Q: The target is a cystatin domain-containing protein from peanut, Arachis hypogaea: MATPSTEIIGGWNVIKDLSSPTVTEVAIFAIEKGSTDLKLERVLHGQSQVVSGFQYLLVLSATTGNESNKYLAIVLQPANKESELIFFAPYLI

The starting binder is a nanobody: DVQLVESGGGLVQPGGSLRLSCAYSGSISNPSLMDWYRQAPGKERELVAGILMLNSPFADSTNYADSVKGRFTISRDSAKNTVYLQMNSLKPEDTAVYYCNARIFPNGKTGEYWGQGTQVTVSS

Co-folded model of the target and the binder:
Amino acid sequence: MATPSTEIIGGWNVIKDLSSPTVTEVAIFAIEKGSTDLKLERVLHGQSQVVSGFQYLLVLSATTGNESNKYLAIVLQPANKESELIFFAPYLI
Amino acid sequence: DVQLVESGGGLVQPGGSLRLSCAYSGSISNPSLMDWYRQAPGKERELVAGILMLNSPFADSTNYADSVKGRFTISRDSAKNTVYLQMNSLKPEDTAVYYCNARIFPNGKTGEYWGQGTQVTVSS
Repeated sequence: MATPSTEIIGGWNVIKDLSSPTVTEVAIFAIEKGSTDLKLERVLHGQSQVVSGFQYLLVLSATTGNESNKYLAIVLQPANKESELIFFAPYLI
Repeated sequence: DVQLVESGGGLVQPGGSLRLSCAYSGSISNPSLMDWYRQAPGKERELVAGILMLNSPFADSTNYADSVKGRFTISRDSAKNTVYLQMNSLKPEDTAVYYCNARIFPNGKTGEYWGQGTQVTVSS
């Protein structure tokens, strides 16, 4: 049960508007890069860090068929380069 | 000044097991993410397994390539500065050079580091 973790990771900022276009685009990128058959349902939690660009850590819900599961994604969005999926895994709990 | 050293590779028969180790040292003290990759001759390098090590509630989240799920397990012993890949039920298709990769999620800087690789050969 700790899905909306409020823990602040050192040097990261908790994202307040999880439904913004920017966060949504990052979440969709992570789902598309991290899977072949998942559809984003919603962003459940997020944190970001300013680097040369942004780095995002997101807890997502996504569906395959009728099944909804949670996922952890880390995306690097460099200021002048394509985004990169750094980590994508089922989020247990 | 960061070093990643893989060990534990070798020749093994199909169905056998190996455990790879990746020891990290130098200026890296708290990796954020450790991955194993592999590269077979004539093929592109592919992600095998990863473990999130960020000091956070998300630590020890793991992922695996579909081709190794259920057979390989990534784990860590941070007291020894080491990450492991336990490889069971090995197949000839697992033959590759295995590389350790470490990332440090920066407070304003990026760091990605690679080991030299260790050969795994699965053959009769």

Where do they meet?

A: Mainly on the target's strands. Binder L33 in CDR1 and L52 in CDR2 cover a hydrophobic patch formed by target I74, I86 and F87, with binder F58 and CDR3 contacting the surrounding surface. Numbering is sequential along each chain, without an antibody scheme. All structures and effects on binding described here are computed predictions, not laboratory measurements.

Q: The first trial makes the binder mutations L33→V, S56→R and R103→K. L33 rests on target I86 and F87, S56 has no steady partner, and R103 touches target I86 and forms a salt bridge with E84. Would these make binding worse or better?

A: Worse, by prediction, and no reliable pose emerges. Valine and lysine keep the original chemistry but may lack the reach, though the new arginine could also contribute.

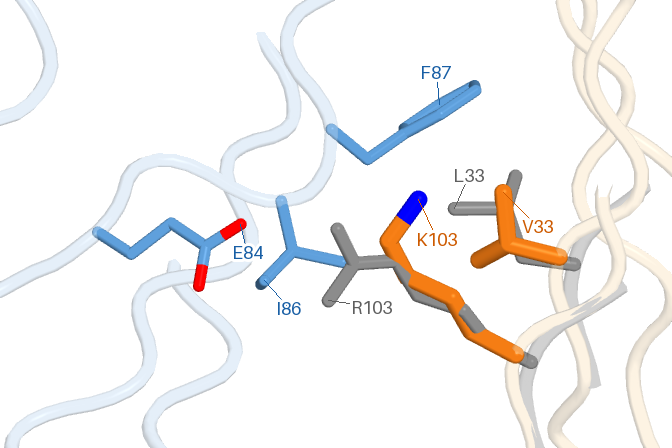
L33→V and R103→K on the earlier pose near target E84, I86 and F87, with old side chains gray, new ones orange and target residues blue. Only one of the repeated predictions is pictured each time, with dashes for its possible hydrogen bonds; some don't hold up in repeat predictions, and the text doesn't count them.

Q: Is S56→G with R103→L, replacing the partner of target E84, harmful or helpful to the complex?

A: Very harmful in the model, which cannot place the binder confidently. Leucine cannot form a salt bridge, a plausible part of the loss.

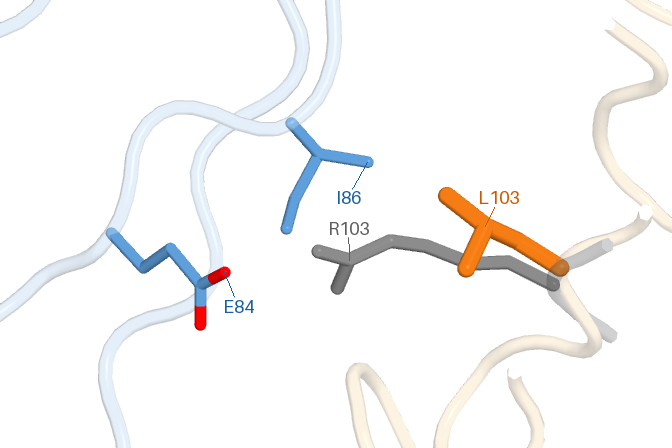
R103→L beside target E84 and I86.

Q: Binder L52 lies against target I74 and F87. What does L52→E with S56→G do to the strength of the complex?

A: It is predicted to weaken it. The pose shifts: E52 meets target L72, and G56 grazes target I9. Binder F58 trades target L57 and L72 for H45, and binder L33 leaves target I86. A charge is probably unwelcome on the hydrophobic patch.

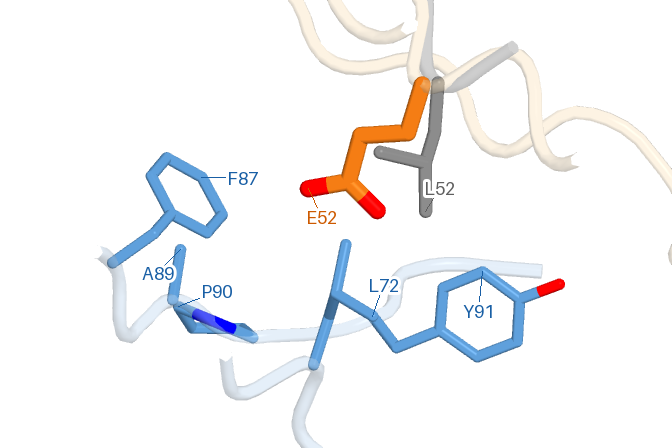
L52→E near target L72, F87 and Y91, with the old binder laid onto the new pose.

Q: Binder G50 and I51 only brush target F87. Does a variant with G50→R, I51→T and S56→L bind less or more avidly than the start?

A: Far less avidly, the model suggests, with no dependable pose. Arginine may be too large for the space beside target F87, but its effect is not isolated.

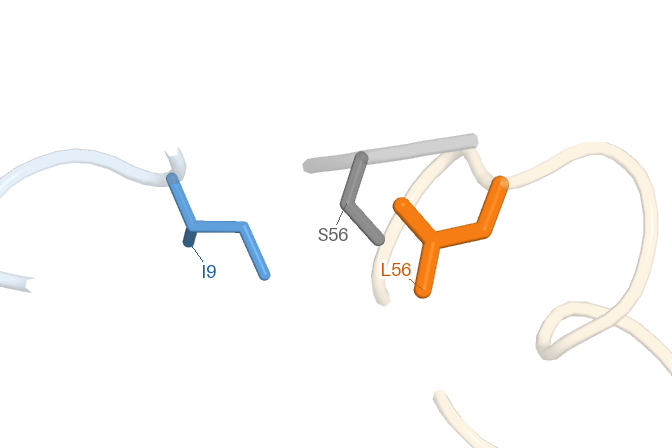
S56→L on the earlier pose, near target I9.

Q: Would L52→Y and R103→N, changing contacts with target I74 and F87 and with E84 and I86 respectively, make binding worse or better?

A: Much worse, as computed, and the placement is uncertain. Asparagine gives up the positive charge, while tyrosine may crowd the spot that leucine fills.

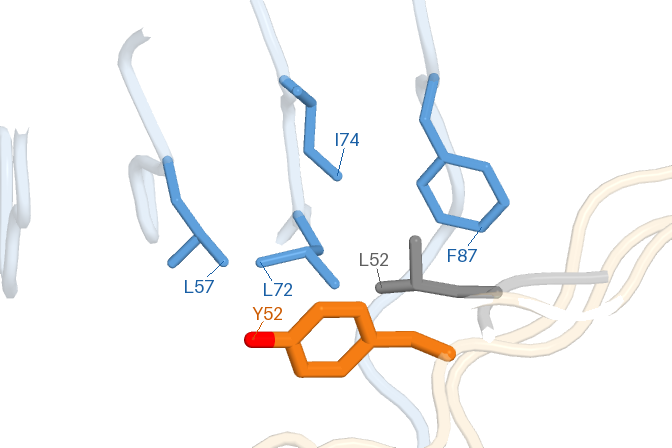
L52→Y among target L57, L72, I74 and F87.

Q: Next come L33→Y, L52→V and N107→S. Both leucines meet target F87, and N107 skims target Q49. Harmful or helpful?

A: The prediction is very harmful, without a clear pose. Enlarging one leucine and shortening the other may spoil their joint fit around target F87.

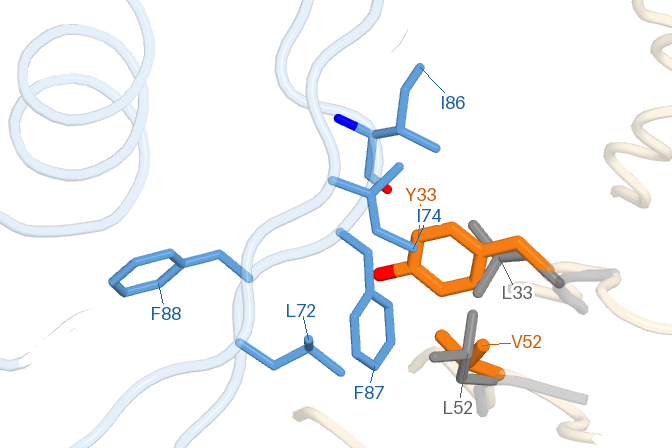
L52→V and L33→Y on the earlier pose, near target I74, I86 and F87.

Q: Binder L54 lightly touches target L57, and binder P57 grazes target S5 and E7. What do L54→R, S56→A and P57→G do to the complex?

A: They greatly weaken it in the model, leaving the pose unresolved. Arginine brings charge toward a nonpolar surface, and replacing proline with glycine may loosen CDR2.

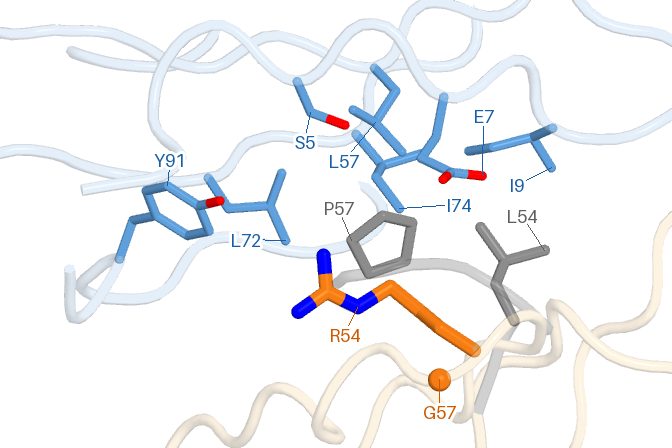
L54→R and P57→G on the earlier pose, near target S5, E7 and L57.

Q: Binder F58 nestles among target L57, V59, L72 and Y91, while binder G108 just reaches target V50 and V51. With S56→N, F58→R and G108→D, is binding less or more avid?

A: Far less avid by prediction, with no trustworthy pose. Exchanging an aromatic ring for a charge in that hydrophobic cluster is a likely cause.

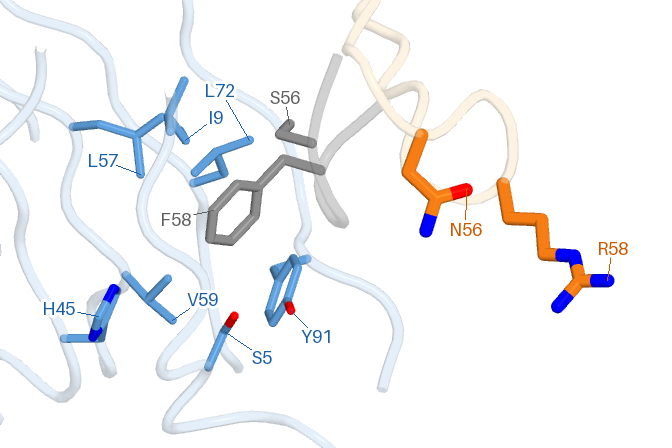
F58→R and S56→N on the earlier pose, near target L57, V59, L72 and Y91.

Q: Binder P106 touches target V51, and its backbone hydrogen-bonds to target Q49. Would P106→S, with I51→V and L54→R at two marginal contacts, make binding worse or better?

A: Much worse, the model indicates, and it settles on no pose. Both variants carrying L54→R fare badly, which casts suspicion on that arginine without singling it out.

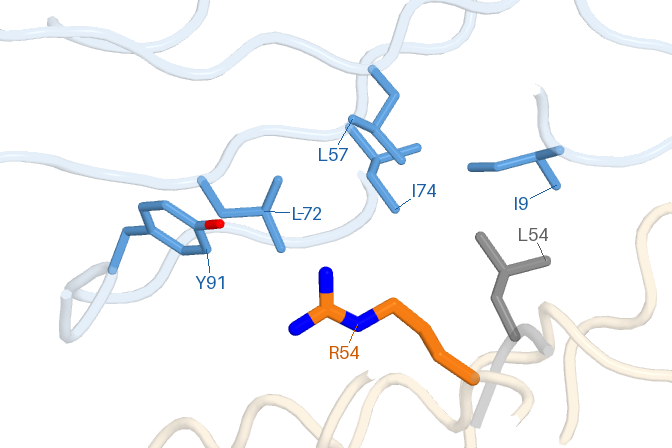
L54→R on the earlier pose, near target I9, L57, L72 and I74.

Q: Are I51→M, L52→Y and P106→V harmful or helpful? The first two sit by target F87, the last by target Q49 and V51.

A: Harmful, as predicted, with no firm pose to explain why. Tyrosine at binder position 52 again accompanies a loss, so its bulk may be responsible.

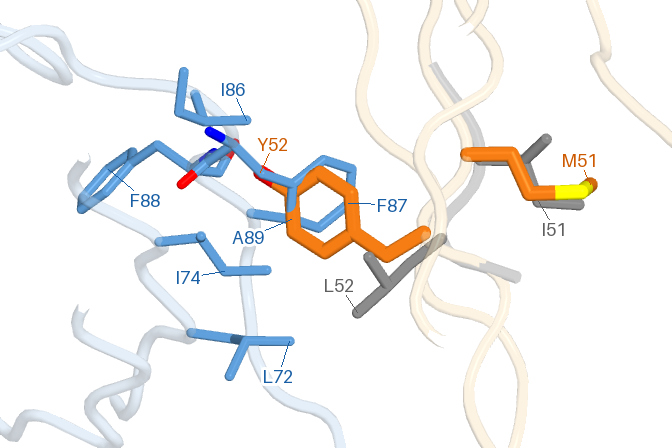
L52→Y and I51→M on the earlier pose, near target I74 and F87.

Q: What do L33→K, S56→N and G108→A do to the strength of the complex? Of these, only L33 has substantial contacts, with target I86 and F87.

A: They are expected to weaken it sharply, and the binder's position becomes unclear. Lysine probably pays a price for shedding water against two hydrophobic side chains.

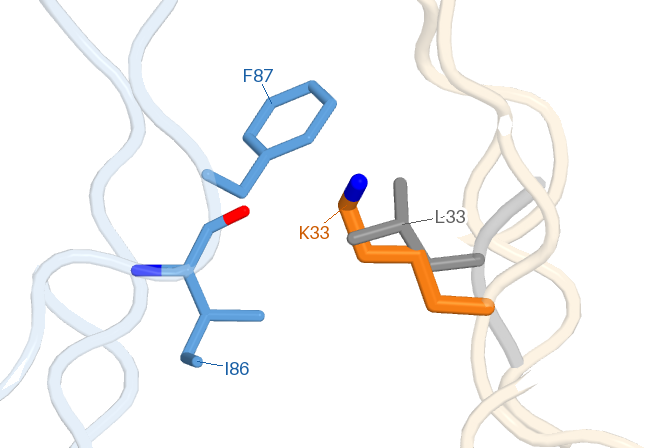
L33→K beside target I86 and F87.

Q: Binder F105 contacts target W12, Q55, I74 and I86, sharing I74 with binder L52. Does the L52→A, F105→V variant bind less or more avidly than the best design so far, still the start?

A: Far less avidly in the prediction, with no convincing pose. Shrinking both side chains likely leaves too little to cover the patch around target I74.

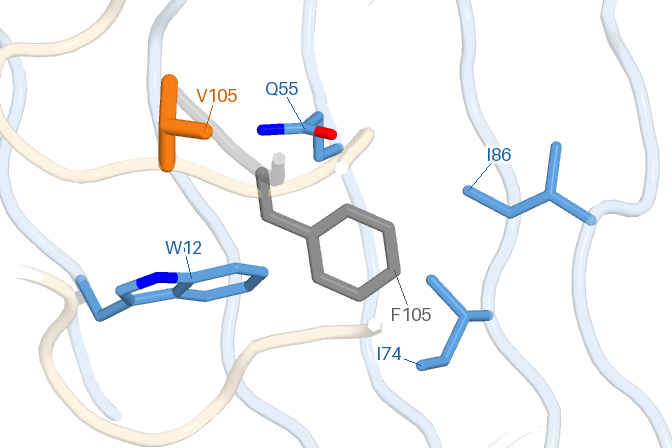
F105→V among target W12, Q55, I74 and I86.

Q: Would G50→A, I51→V and P106→V make binding worse or better? G50 and I51 skim target F87, and P106 meets target Q49 and V51.

A: Better, by prediction, and all three carry forward. A50 now rests on target F87, binder V51 has no steady contact, and V106 trades the proline's partners for target G10. Backbone hydrogen bonds appear from binder N55 to target I9 and from binder F105 to target W12 and Q55, though some packing goes, including binder L33 on target I86.

Alanine may fill a small gap, and removing proline may let CDR3 resettle. I51→V and P106→V each appeared in a losing variant, so the accompanying mutations evidently matter.

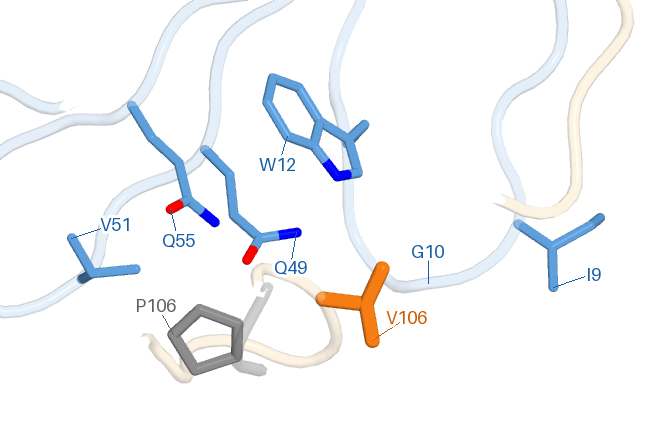
P106→V near target G10, W12, Q49 and V51.

Q: In this new design, F105 lies against target W12, I74 and I86, and the backbone of G108 bonds to target Q49. Is F105→L with G108→E harmful or helpful?

A: Helpful in the model, making this the best design so far. L105 keeps the backbone bonds to target W12 and Q55 and packs against Q55 and I86, while E108 keeps the bond to target Q49. Binder K109 and T110 gain hydrogen bonds to target Q55, and binder L33 regains target I86, although binder N107 stops packing against target G10. The smaller leucine may let the loop close around Q55, but neither mutation appears alone.

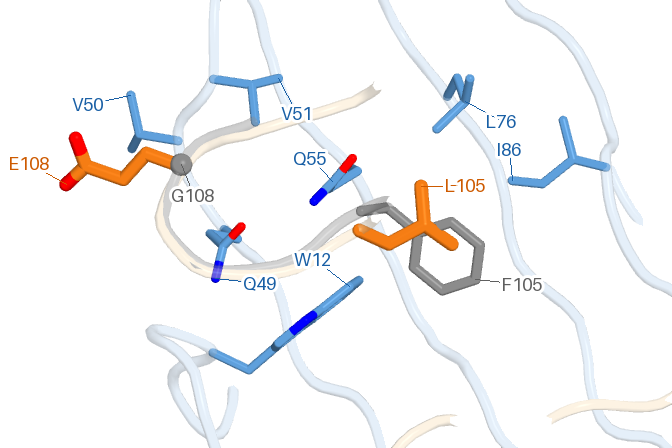
F105→L and G108→E near target W12, Q49, Q55 and I86.

Q: Binder S56 and F58 now both touch target I8, with F58 still in its hydrophobic cluster, and V106 sits on target G10. What do S56→F, F58→L and V106→Y do to the complex?

A: They weaken it greatly, as computed, and the pose moves. F56 spreads across target T6, E7, I9, L57 and L72, L58 meets target L72, F87 and Y91, and Y106 makes only glancing contacts. Binder L52 loses target I74, and binder L54 loses target I8. The new ring may pull CDR2 out of place, so added contacts need not mean a better fit.

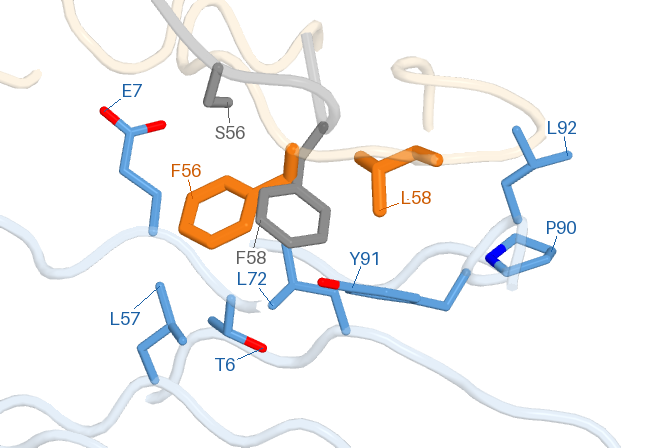
F58→L and S56→F near target T6, L57, L72 and Y91, with the old binder laid onto the new pose.

Q: Binder P57 rests on target S5 and T6, L105 on target Q55 and I86, and E108 bonds to target Q49. With P57→I, L105→I and E108→Q, is binding less or more avid than in the best design so far?

A: Far less avid, the model suggests, with no reliable pose. Proline may be holding CDR2 in shape, and isoleucine's branch near the backbone could disturb the hydrogen bonds at position 105.

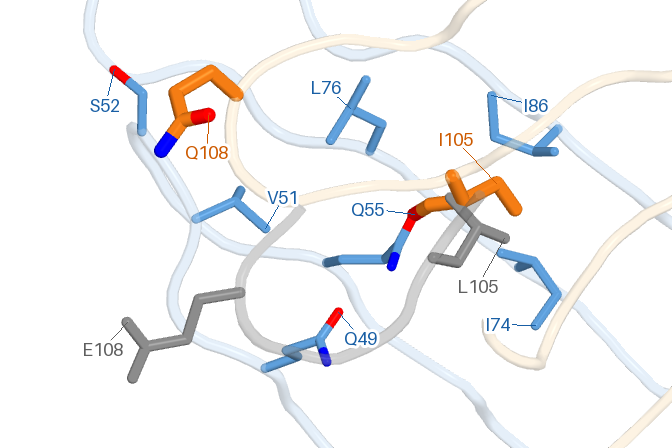
L105→I and E108→Q near target Q49, Q55 and I86.

Q: Would F58→Y, V106→N and T110→Y make binding worse or better? F58 occupies its cluster, V106 meets target G10, and T110 touches target V51 and hydrogen-bonds to Q55.

A: Much worse, by prediction. Y58 keeps the cluster but loses target I8, and N106 only brushes target Q49 and Q55. Y110 reaches target V51 and L76 but lacks the bond to Q55. Binder S56 and P57 also let go of target I8, S5 and T6, so losses in both loops probably add up.

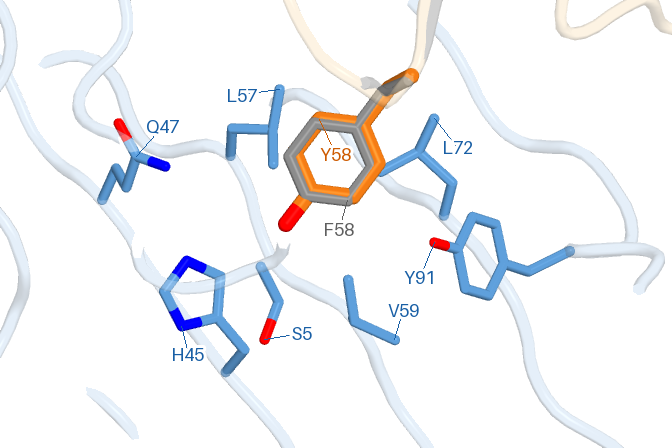
F58→Y among target L57, V59, L72 and Y91.

Q: Binder L33 covers target I86 and F87, and L54 leans on target I8. Is L33→M with L54→Y harmful or helpful?

A: Very harmful in the prediction, with the pose left uncertain. Both replacements are largely nonpolar, which suggests that shape matters at one or both positions.

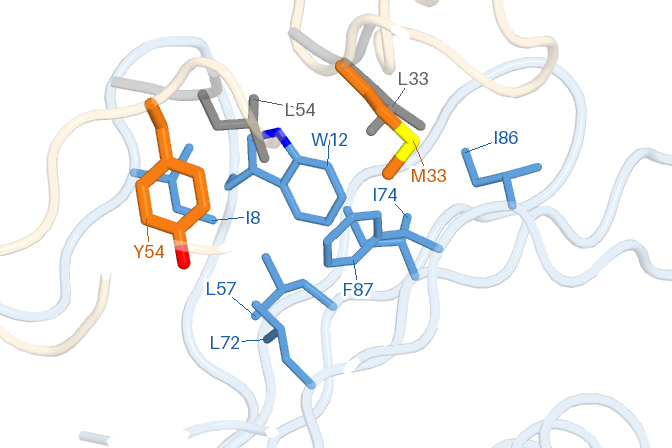
L54→Y and L33→M on the earlier pose, near target I8, I86 and F87.

Q: Which design is best overall?

A: The one carrying G50→A, I51→V, F105→L, P106→V and G108→E. It is predicted to bind far better than the start, with moderate confidence in its interface.

Its sequence is: DVQLVESGGGLVQPGGSLRLSCAYSGSISNPSLMDWYRQAPGKERELVAAVLMLNSPFADSTNYADSVKGRFTISRDSAKNTVYLQMNSLKPEDTAVYYCNARILVNEKTGEYWGQGTQVTVSS

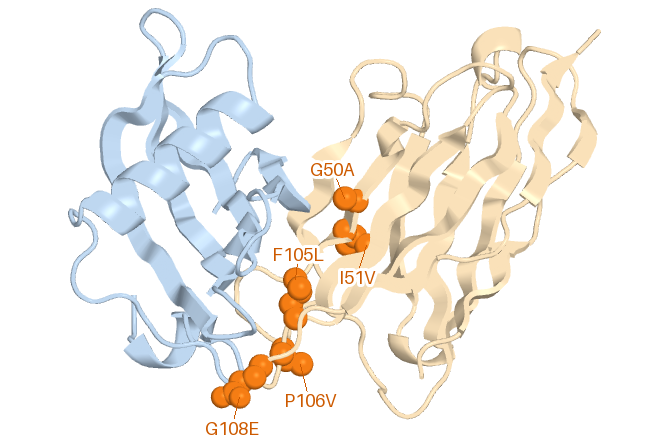
The final complex, with the target pale blue, the binder pale orange and side chains that differ from the start as orange spheres.

Q: What does this target want from a binder?

A: The predictions favor closely fitted hydrophobic side chains: binder L33, A50 and L52 over target I74, I86 and F87, and binder F58 among target L57, V59, L72 and Y91. Binder L54 through P57 follow the target's N-terminal stretch, with leucine against target I8 and proline against S5 and T6. In CDR3, they favor R103 for the salt bridge to target E84, L105 and V106 for compact packing, and T110 for a hydrogen bond to target Q55, with the loop's backbone bonding to target G10, W12, Q49 and Q55.

They disfavor charges at binder positions 33, 50, 52, 54 and 58, new aromatic rings in CDR2, and replacement of R103 or P57. Because the mutations come in groups, each preference for a single position remains an inference.